Researcher: The target is the SUKH-3 immunity protein of Myxococcus llanfairpwllgwyngyllgogerychwyrndrobwllllantysiliogogogochensis, possibly just one domain: MSMLLDDDVVSVLVAGGWFVEREIPTEPMRRGLEDEGIVMHSAAMKILRSLGGLQFHGRNGDLMRFDVGAACKWIDVDDLACVQALFSGSACPVACGEGMLYFVADDGKWFSLHEQWTVCYLMADLNTVLRFSLLGEFDLREAQVLEKHQVPPSYRG

The starting design is a 69-residue minibinder: METPIEAFLRELWRMSREEVAELLEDVDDIIEYFKSLPGTDPEELEEFERFLRKLKEALGSGSRRRKRR

The predicted pose of the binder on its target:
Amino acid sequence: MSMLLDDDVVSVLVAGGWFVEREIPTEPMRRGLEDEGIVMHSAAMKILRSLGGLQFHGRNGDLMRFDVGAACKWIDVDDLACVQALFSGSACPVACGEGMLYFVADDGKWFSLHEQWTVCYLMADLNTVLRFSLLGEFDLREAQVLEKHQVPPSYRG
Amino acid sequence: METPIEAFLRELWRMSREEVAELLEDVDDIIEYFKSLPGTDPEELEEFERFLRKLKEALGSGSRRRKRR
Repeated sequence: MSMLLDDDVVSVLVAGGWFVEREIPTEPMRRGLEDEGIVMHSAAMKILRSLGGLQFHGRNGDLMRFDVGAACKWIDVDDLACVQALFSGSACPVACGEGMLYFVADDGKWFSLHEQWTVCYLMADLNTVLRFSLLGEFDLREAQVLEKHQVPPSYRG
Repeated sequence: METPIEAFLRELWRMSREEVAELLEDVDDIIEYFKSLPGTDPEELEEFERFLRKLKEALGSGSRRRKRR
């Protein structure tokens, strides 16, 4: 067991088809990321092996999808360079939903990014990410407002 | 049940940078509205005000030329 999750979070995941020992093949997702120039490191692989392909409906019906293809549609090569500068050269997109993209670094830290590049959050673990996305727990003390130089040219308006 | 601030933030995440910038031209009115709501945690309000003003500053520094009537 590699994920420490609160009971209310687990309930939402189970409702979406997740179970603790779930494992799916990750090679198609790895290939898709590789085509976009993104390395699926071991932390990302563990997440996607367990949660990949699922979608969850959180509080108020907000959607979270562990869908690499969907997340990557928002990230071109210029966007990726900005993500890596903001967060980590190892940042790997693993989920999206309701205007946010979710990345995990090879050290297990998480990063959420507003699709229109207004704000990002650094989060310590998966449980915090799931509480953020599925339960609407937005800790504004952790919000980082993105400045013009941090944003790709296409979003500088 | 989500709080009024949580609901506002959830909607904010669905907006473009331009839409957020335009919305926040009225940031003082927005904050005054939330201060008028009963039961709102003062610390949550303080963090919210700080966040919105910082966001407005970041988005408005060079986009003030875009005007809505």

What is the site like?

Modeller: The structures and every change in binding are computed, not measured. The binder's first and third helices cover a hydrophobic surface that includes the target's Met100, Val119, Phe138, Leu140 and Val145. Binder arginines reach the target's Asp62, Glu98 and Tyr155.

Researcher: What does the binder substitution p.Lys54Gly do in helix 3?

Modeller: It is expected to hurt. Lys54 rests against the target's Val145, and the variant has no reliable pose. Glycine removes that side chain and may also loosen the helix.

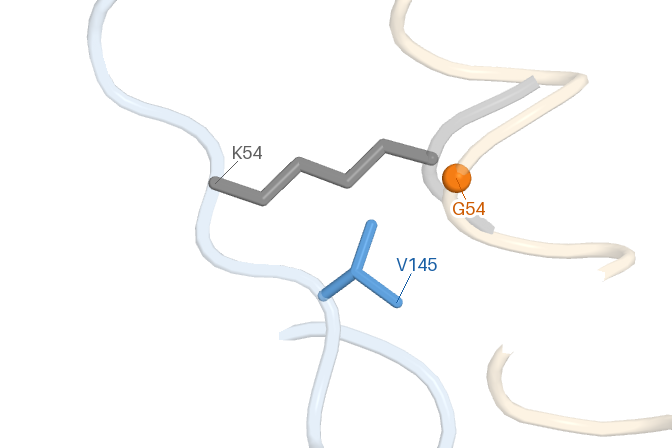
p.Lys54Gly beside the target's Val145, with the old side chain gray, the new residue orange and the target blue. These views use one predicted model apiece and draw its polar contacts as dashes; a bond that most other predictions lack is treated as absent in the text.

Researcher: And p.Phe51Tyr, in the same helix?

Modeller: It is predicted to bind far worse. Phe51 nestles among the target's Val119, Leu140, Ala143 and Val145. The variant cannot be placed confidently, but a hydroxyl plausibly suits that nonpolar pocket poorly.

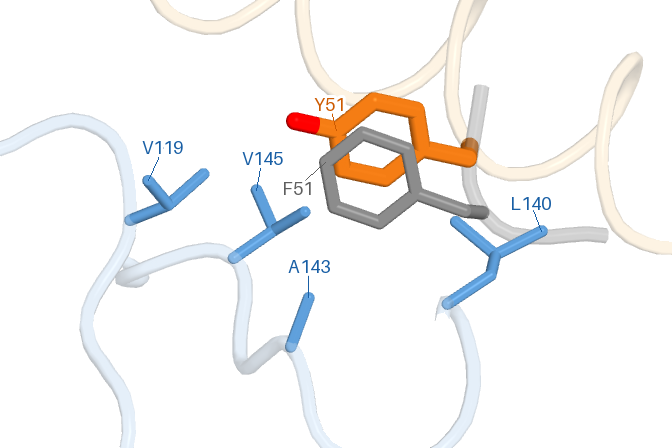
p.Phe51Tyr with the target's Val119, Leu140, Ala143 and Val145.

Researcher: What about p.Ser16Pro, in the loop before helix 2?

Modeller: The predicted effect is negative. Ser16 lies against the target's Gln116, while the variant's position is uncertain. Proline may constrain the turn unfavorably.

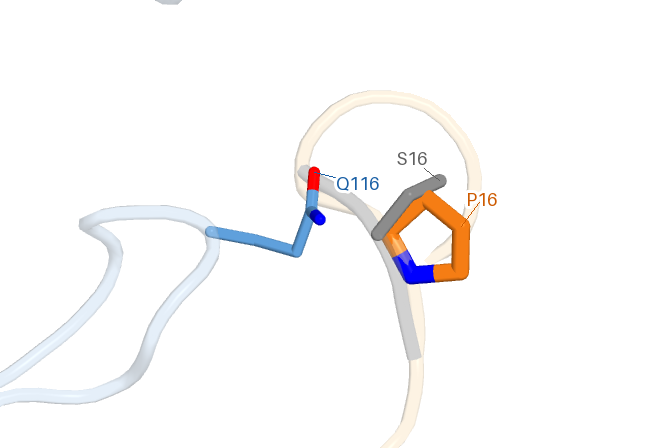
p.Ser16Pro beside the target's Gln116.

Researcher: And its neighbor, p.Met15Glu?

Modeller: This is expected to be a weaker binder. Met15 hydrogen-bonds to the target's His114 through its backbone, which glutamate could also do. With no dependable pose, the contacts leave the loss unexplained.

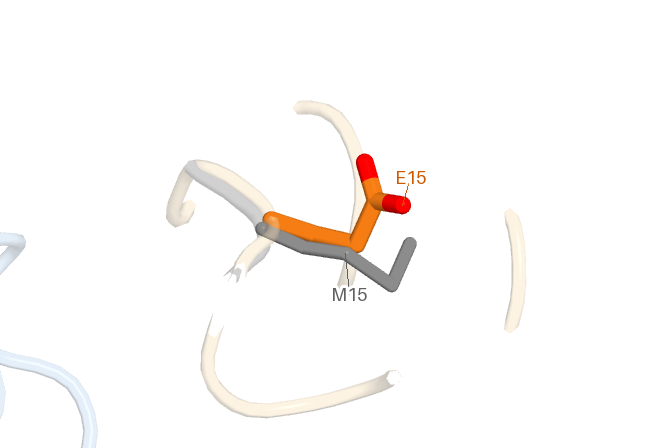
p.Met15Glu, with no target residue close enough to draw.

Researcher: How does p.Phe51Ser fare?

Modeller: The modelled interface deteriorates sharply, and no convincing pose emerges. Serine probably leaves the phenylalanine's pocket unfilled. Together with tyrosine, it suggests that both bulk and nonpolar character matter here.

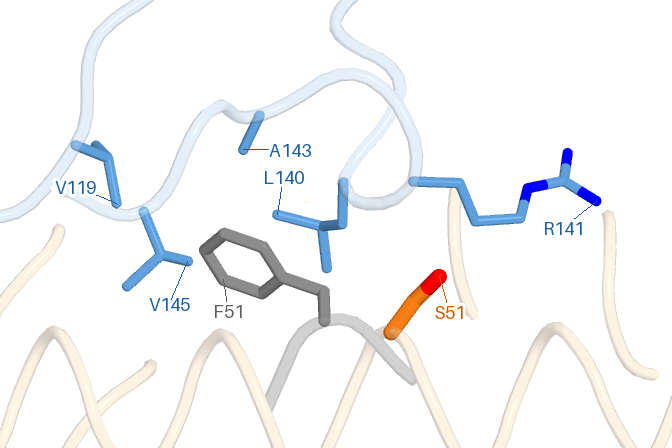
p.Phe51Ser with the target's Val119, Leu140, Arg141, Ala143 and Val145.

Researcher: What happens with p.Ser16Asp?

Modeller: It is predicted to bind far better and becomes the current lead. Aspartate touches the target's Gln116 just as serine does, and binder Arg17 loses contact with the target's Thr118, so the contacts don't explain the gain. Aspartate may cap the start of helix 2, accepting backbone hydrogen bonds as proline cannot.

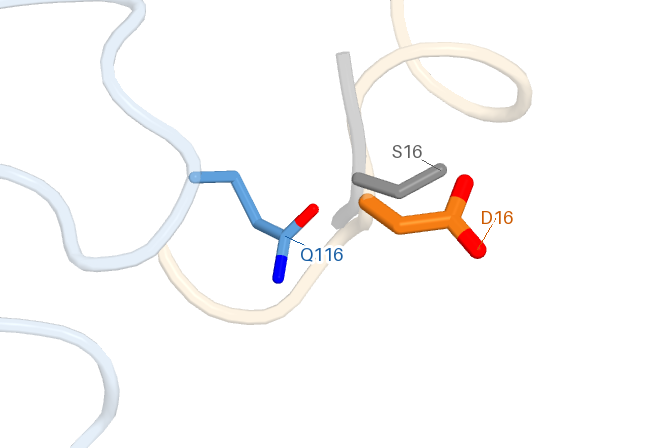
p.Ser16Asp beside the target's Gln116.

Researcher: What about p.Glu11Gln in helix 1, together with p.Ala58Glu in helix 3?

Modeller: The modelled interface improves, and both join Asp16 in the current lead. Position 11 has no steady target contact either way. Ala58 only grazes the target, whereas Glu58 lies against its Val145 and Glu147 and hydrogen-bonds to its Lys148 backbone, despite sharing Glu147's charge.

Binder Lys54 also gains a salt bridge to Glu147, and Leu55 reaches the target's Thr118, though binder Glu47 comes near the like-charged target Asp139. Neither substitution can be credited alone.

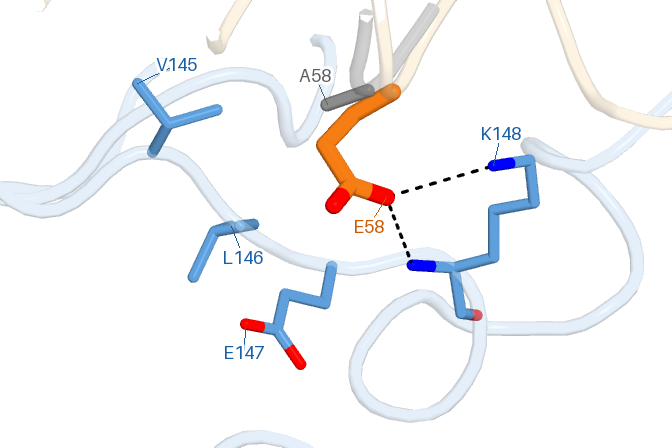
p.Ala58Glu with the target's Val145, Leu146, Glu147 and Lys148.

Researcher: And p.Glu58Asn on that background?

Modeller: It is expected to hurt. Asparagine keeps the target's Val145 but leaves Glu147, and bonds to the backbone of Leu146 instead of Lys148. Binder Ser63 also loses its hydrogen bond to the target's Arg156. Glutamate's reach may be worth more than avoiding the like charge.

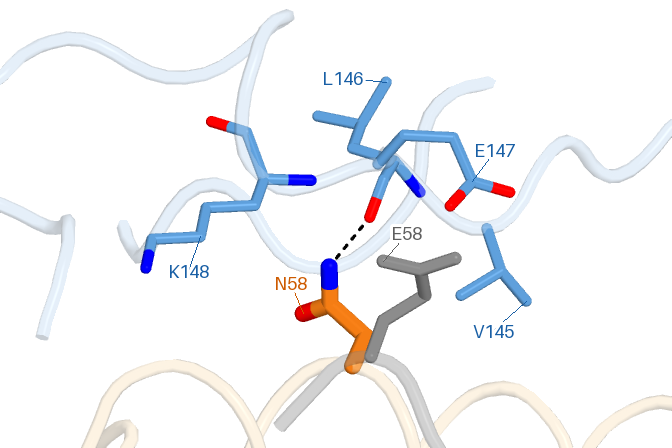
p.Glu58Asn with the target's Val145, Leu146, Glu147 and Lys148.

Researcher: What does p.Arg10Gln in helix 1 do alongside p.Glu47Asp in helix 3?

Modeller: The predicted effect is strongly negative. Arg10 touches the target's Asn60, Asp62 and Phe138, but glutamine retains only Phe138. Position 47 moves from the target's Arg141 and Asp139 to Leu140, and binder Leu55 and Ser63 lose contacts too. Removing a positive charge near Asp62 may contribute, but the two effects cannot be separated.

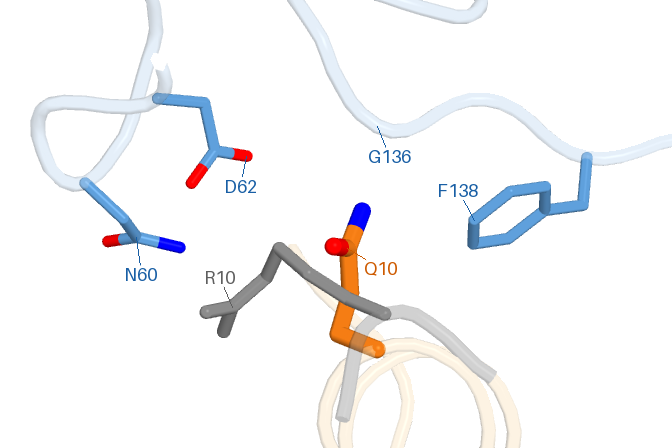
p.Arg10Gln with the target's Asn60, Asp62, Gly136 and Phe138.

Researcher: And p.Arg17Gly, at the start of helix 2?

Modeller: That variant is expected to be a much weaker binder. Arg17 hydrogen-bonds to the target backbone at Gln116, Trp117 and Tyr155, while glycine merely brushes Gln116. Binder Leu55, Glu58 and Ser63 also lose contacts, although Glu47 gains a salt bridge to the target's Arg141. The arginine appears to anchor this side of the interface.

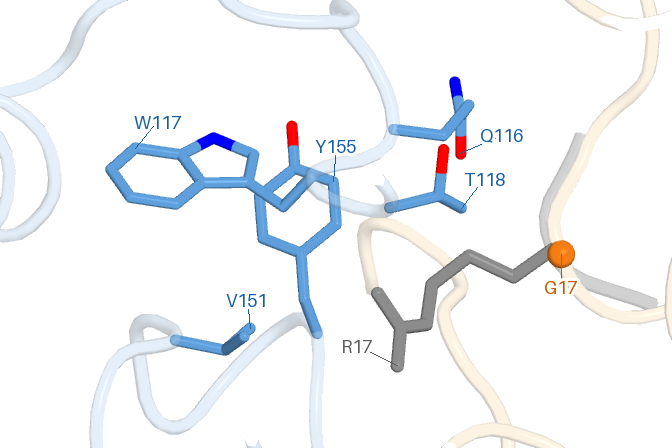
p.Arg17Gly with the target's Gln116, Trp117, Thr118, Val151 and Tyr155.

Researcher: How about p.Trp13His in helix 1?

Modeller: It is expected to help, and the current lead takes it on. Histidine keeps tryptophan's contacts with the target's Met100, Tyr121 and Phe138, and the backbone bond to His114. It gives up Val119 but adds a hydrogen bond to Tyr121, so a smaller, polar ring may fit this partly polar pocket better.

Elsewhere, binder Arg14, Lys54 and Glu57 gain contacts with the target's Glu98, Glu147 and Lys148, respectively. Ser63's bond disappears here too, so it seems dispensable.

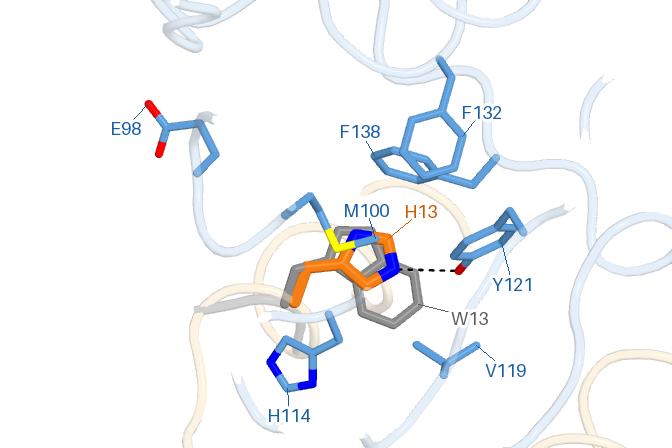
p.Trp13His with the target's Glu98, Met100, His114, Val119, Tyr121, Phe132 and Phe138.

Researcher: What about p.Glu47Val with p.Arg69Ala, at the binder's C terminus?

Modeller: Predicted binding is about the same, so neither is kept. Valine trades the target's Arg141 and the like-charged Asp139 for Leu140. Alanine drops Arg69's contacts with the target's Lys73 and Trp74, and binder Glu6 and Glu57 each lose one. Either these contacts matter little or the changes offset each other.

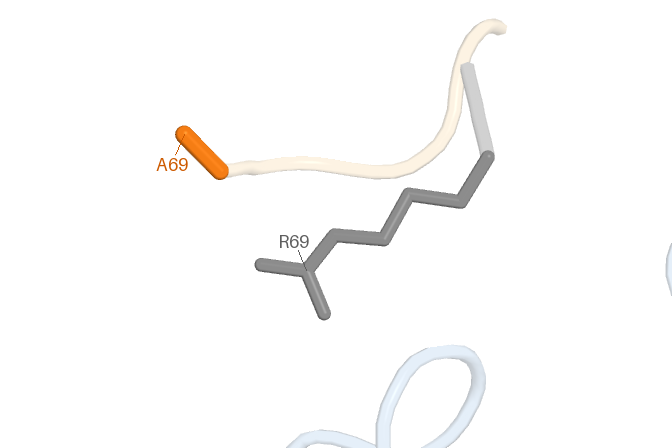
p.Arg69Ala, with the old binder laid onto the new pose and no target residue close enough to draw.

Researcher: And p.Lys67Tyr, also in the tail?

Modeller: The predicted effect is neutral, leaving the current lead in place. Lys67 forms salt bridges with the target's Asp76 and Asp79 and touches Tyr155. Tyrosine finds no steady partner, while binder Arg68 picks up the target's Trp74. The tail may be flexible enough to exchange contacts cheaply.

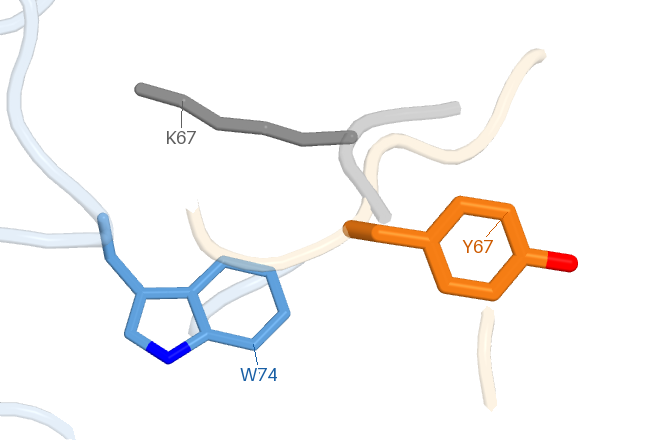
p.Lys67Tyr and the target's Trp74, with the old binder laid onto the new pose.

Researcher: What does p.Lys54Asn do?

Modeller: The modelled interface neither improves nor deteriorates appreciably, and lysine stays. Asparagine keeps the target's Val145 but loses the Glu147 salt bridge, which therefore seems optional. Binder Glu57 loses its bond to the target's Lys148, while Arg66 gains contact with its Ser154 and Tyr155.

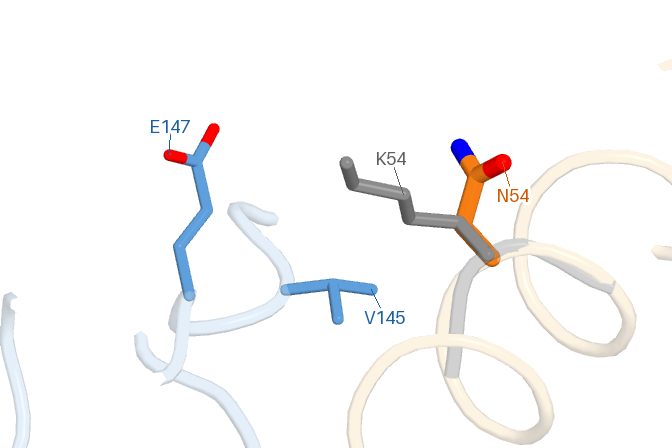
p.Lys54Asn with the target's Val145 and Glu147.

Researcher: And p.Lys54His?

Modeller: It is predicted to bind about equally well and is not adopted. Histidine touches the target's Val145 and replaces the Glu147 salt bridge with a hydrogen bond. Having a side chain against Val145 may be what counts, though the glycine result comes from the starting design.

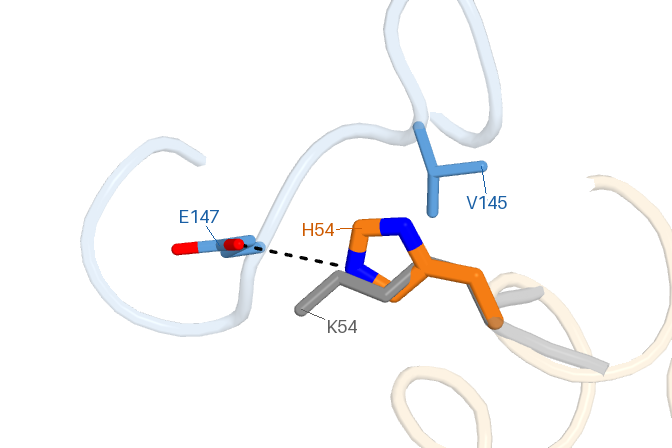
p.Lys54His with the target's Val145 and Glu147.

Researcher: What about p.Ile5Glu, early in helix 1?

Modeller: It is expected to make little difference, so isoleucine remains. Ile5 only skims the target's Leu140, and glutamate makes no lasting contact. Binder Glu47 gains contact with Leu140 and a bond to the target's Arg141 backbone. Position 5 seems peripheral.

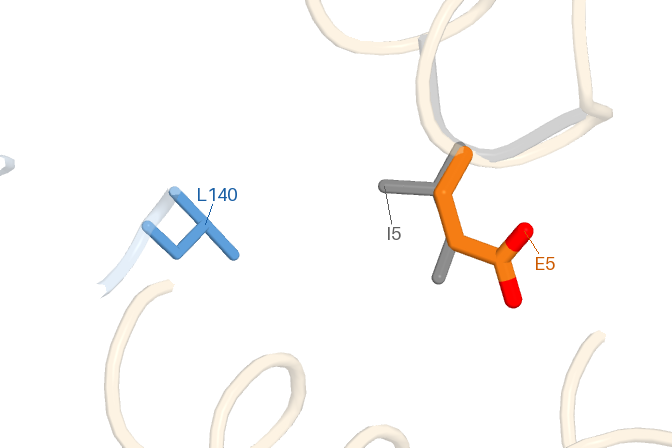
p.Ile5Glu near the target's Leu140.

Researcher: Which design comes out best overall?

Modeller: The one carrying p.Glu11Gln, p.Trp13His, p.Ser16Asp and p.Ala58Glu. It is predicted to bind far better than the start, with a confidently modelled interface: METPIEAFLRQLHRMDREEVAELLEDVDDIIEYFKSLPGTDPEELEEFERFLRKLKEELGSGSRRRKRR

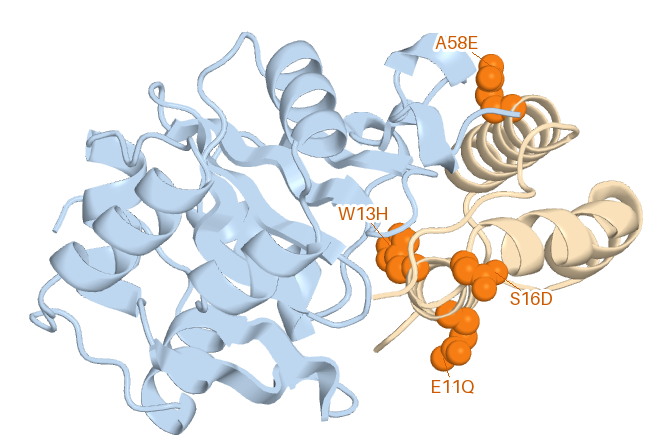
The final complex, with the target pale blue, the binder pale orange and the side chains that differ from the start as orange spheres.

Researcher: So what does this target want from a binder?

Modeller: The predictions favor phenylalanine at binder position 51 for the target's hydrophobic pocket, and arginine at 17 for the backbone around its Gln116 and Trp117. They prefer histidine at 13, bonding to the target's Tyr121, aspartate in the turn at 16, and glutamate over asparagine at 58, reaching the target's Lys148 backbone. Methionine at 15 is worth keeping, as is arginine at 10, though the latter evidence comes from a paired substitution.

Position 54 accepts several side chains that touch the target's Val145, while position 5 and the tail look tolerant. The predictions disfavor tyrosine or serine at 51, glycine at 17 or 54, proline at 16 and glutamate at 15.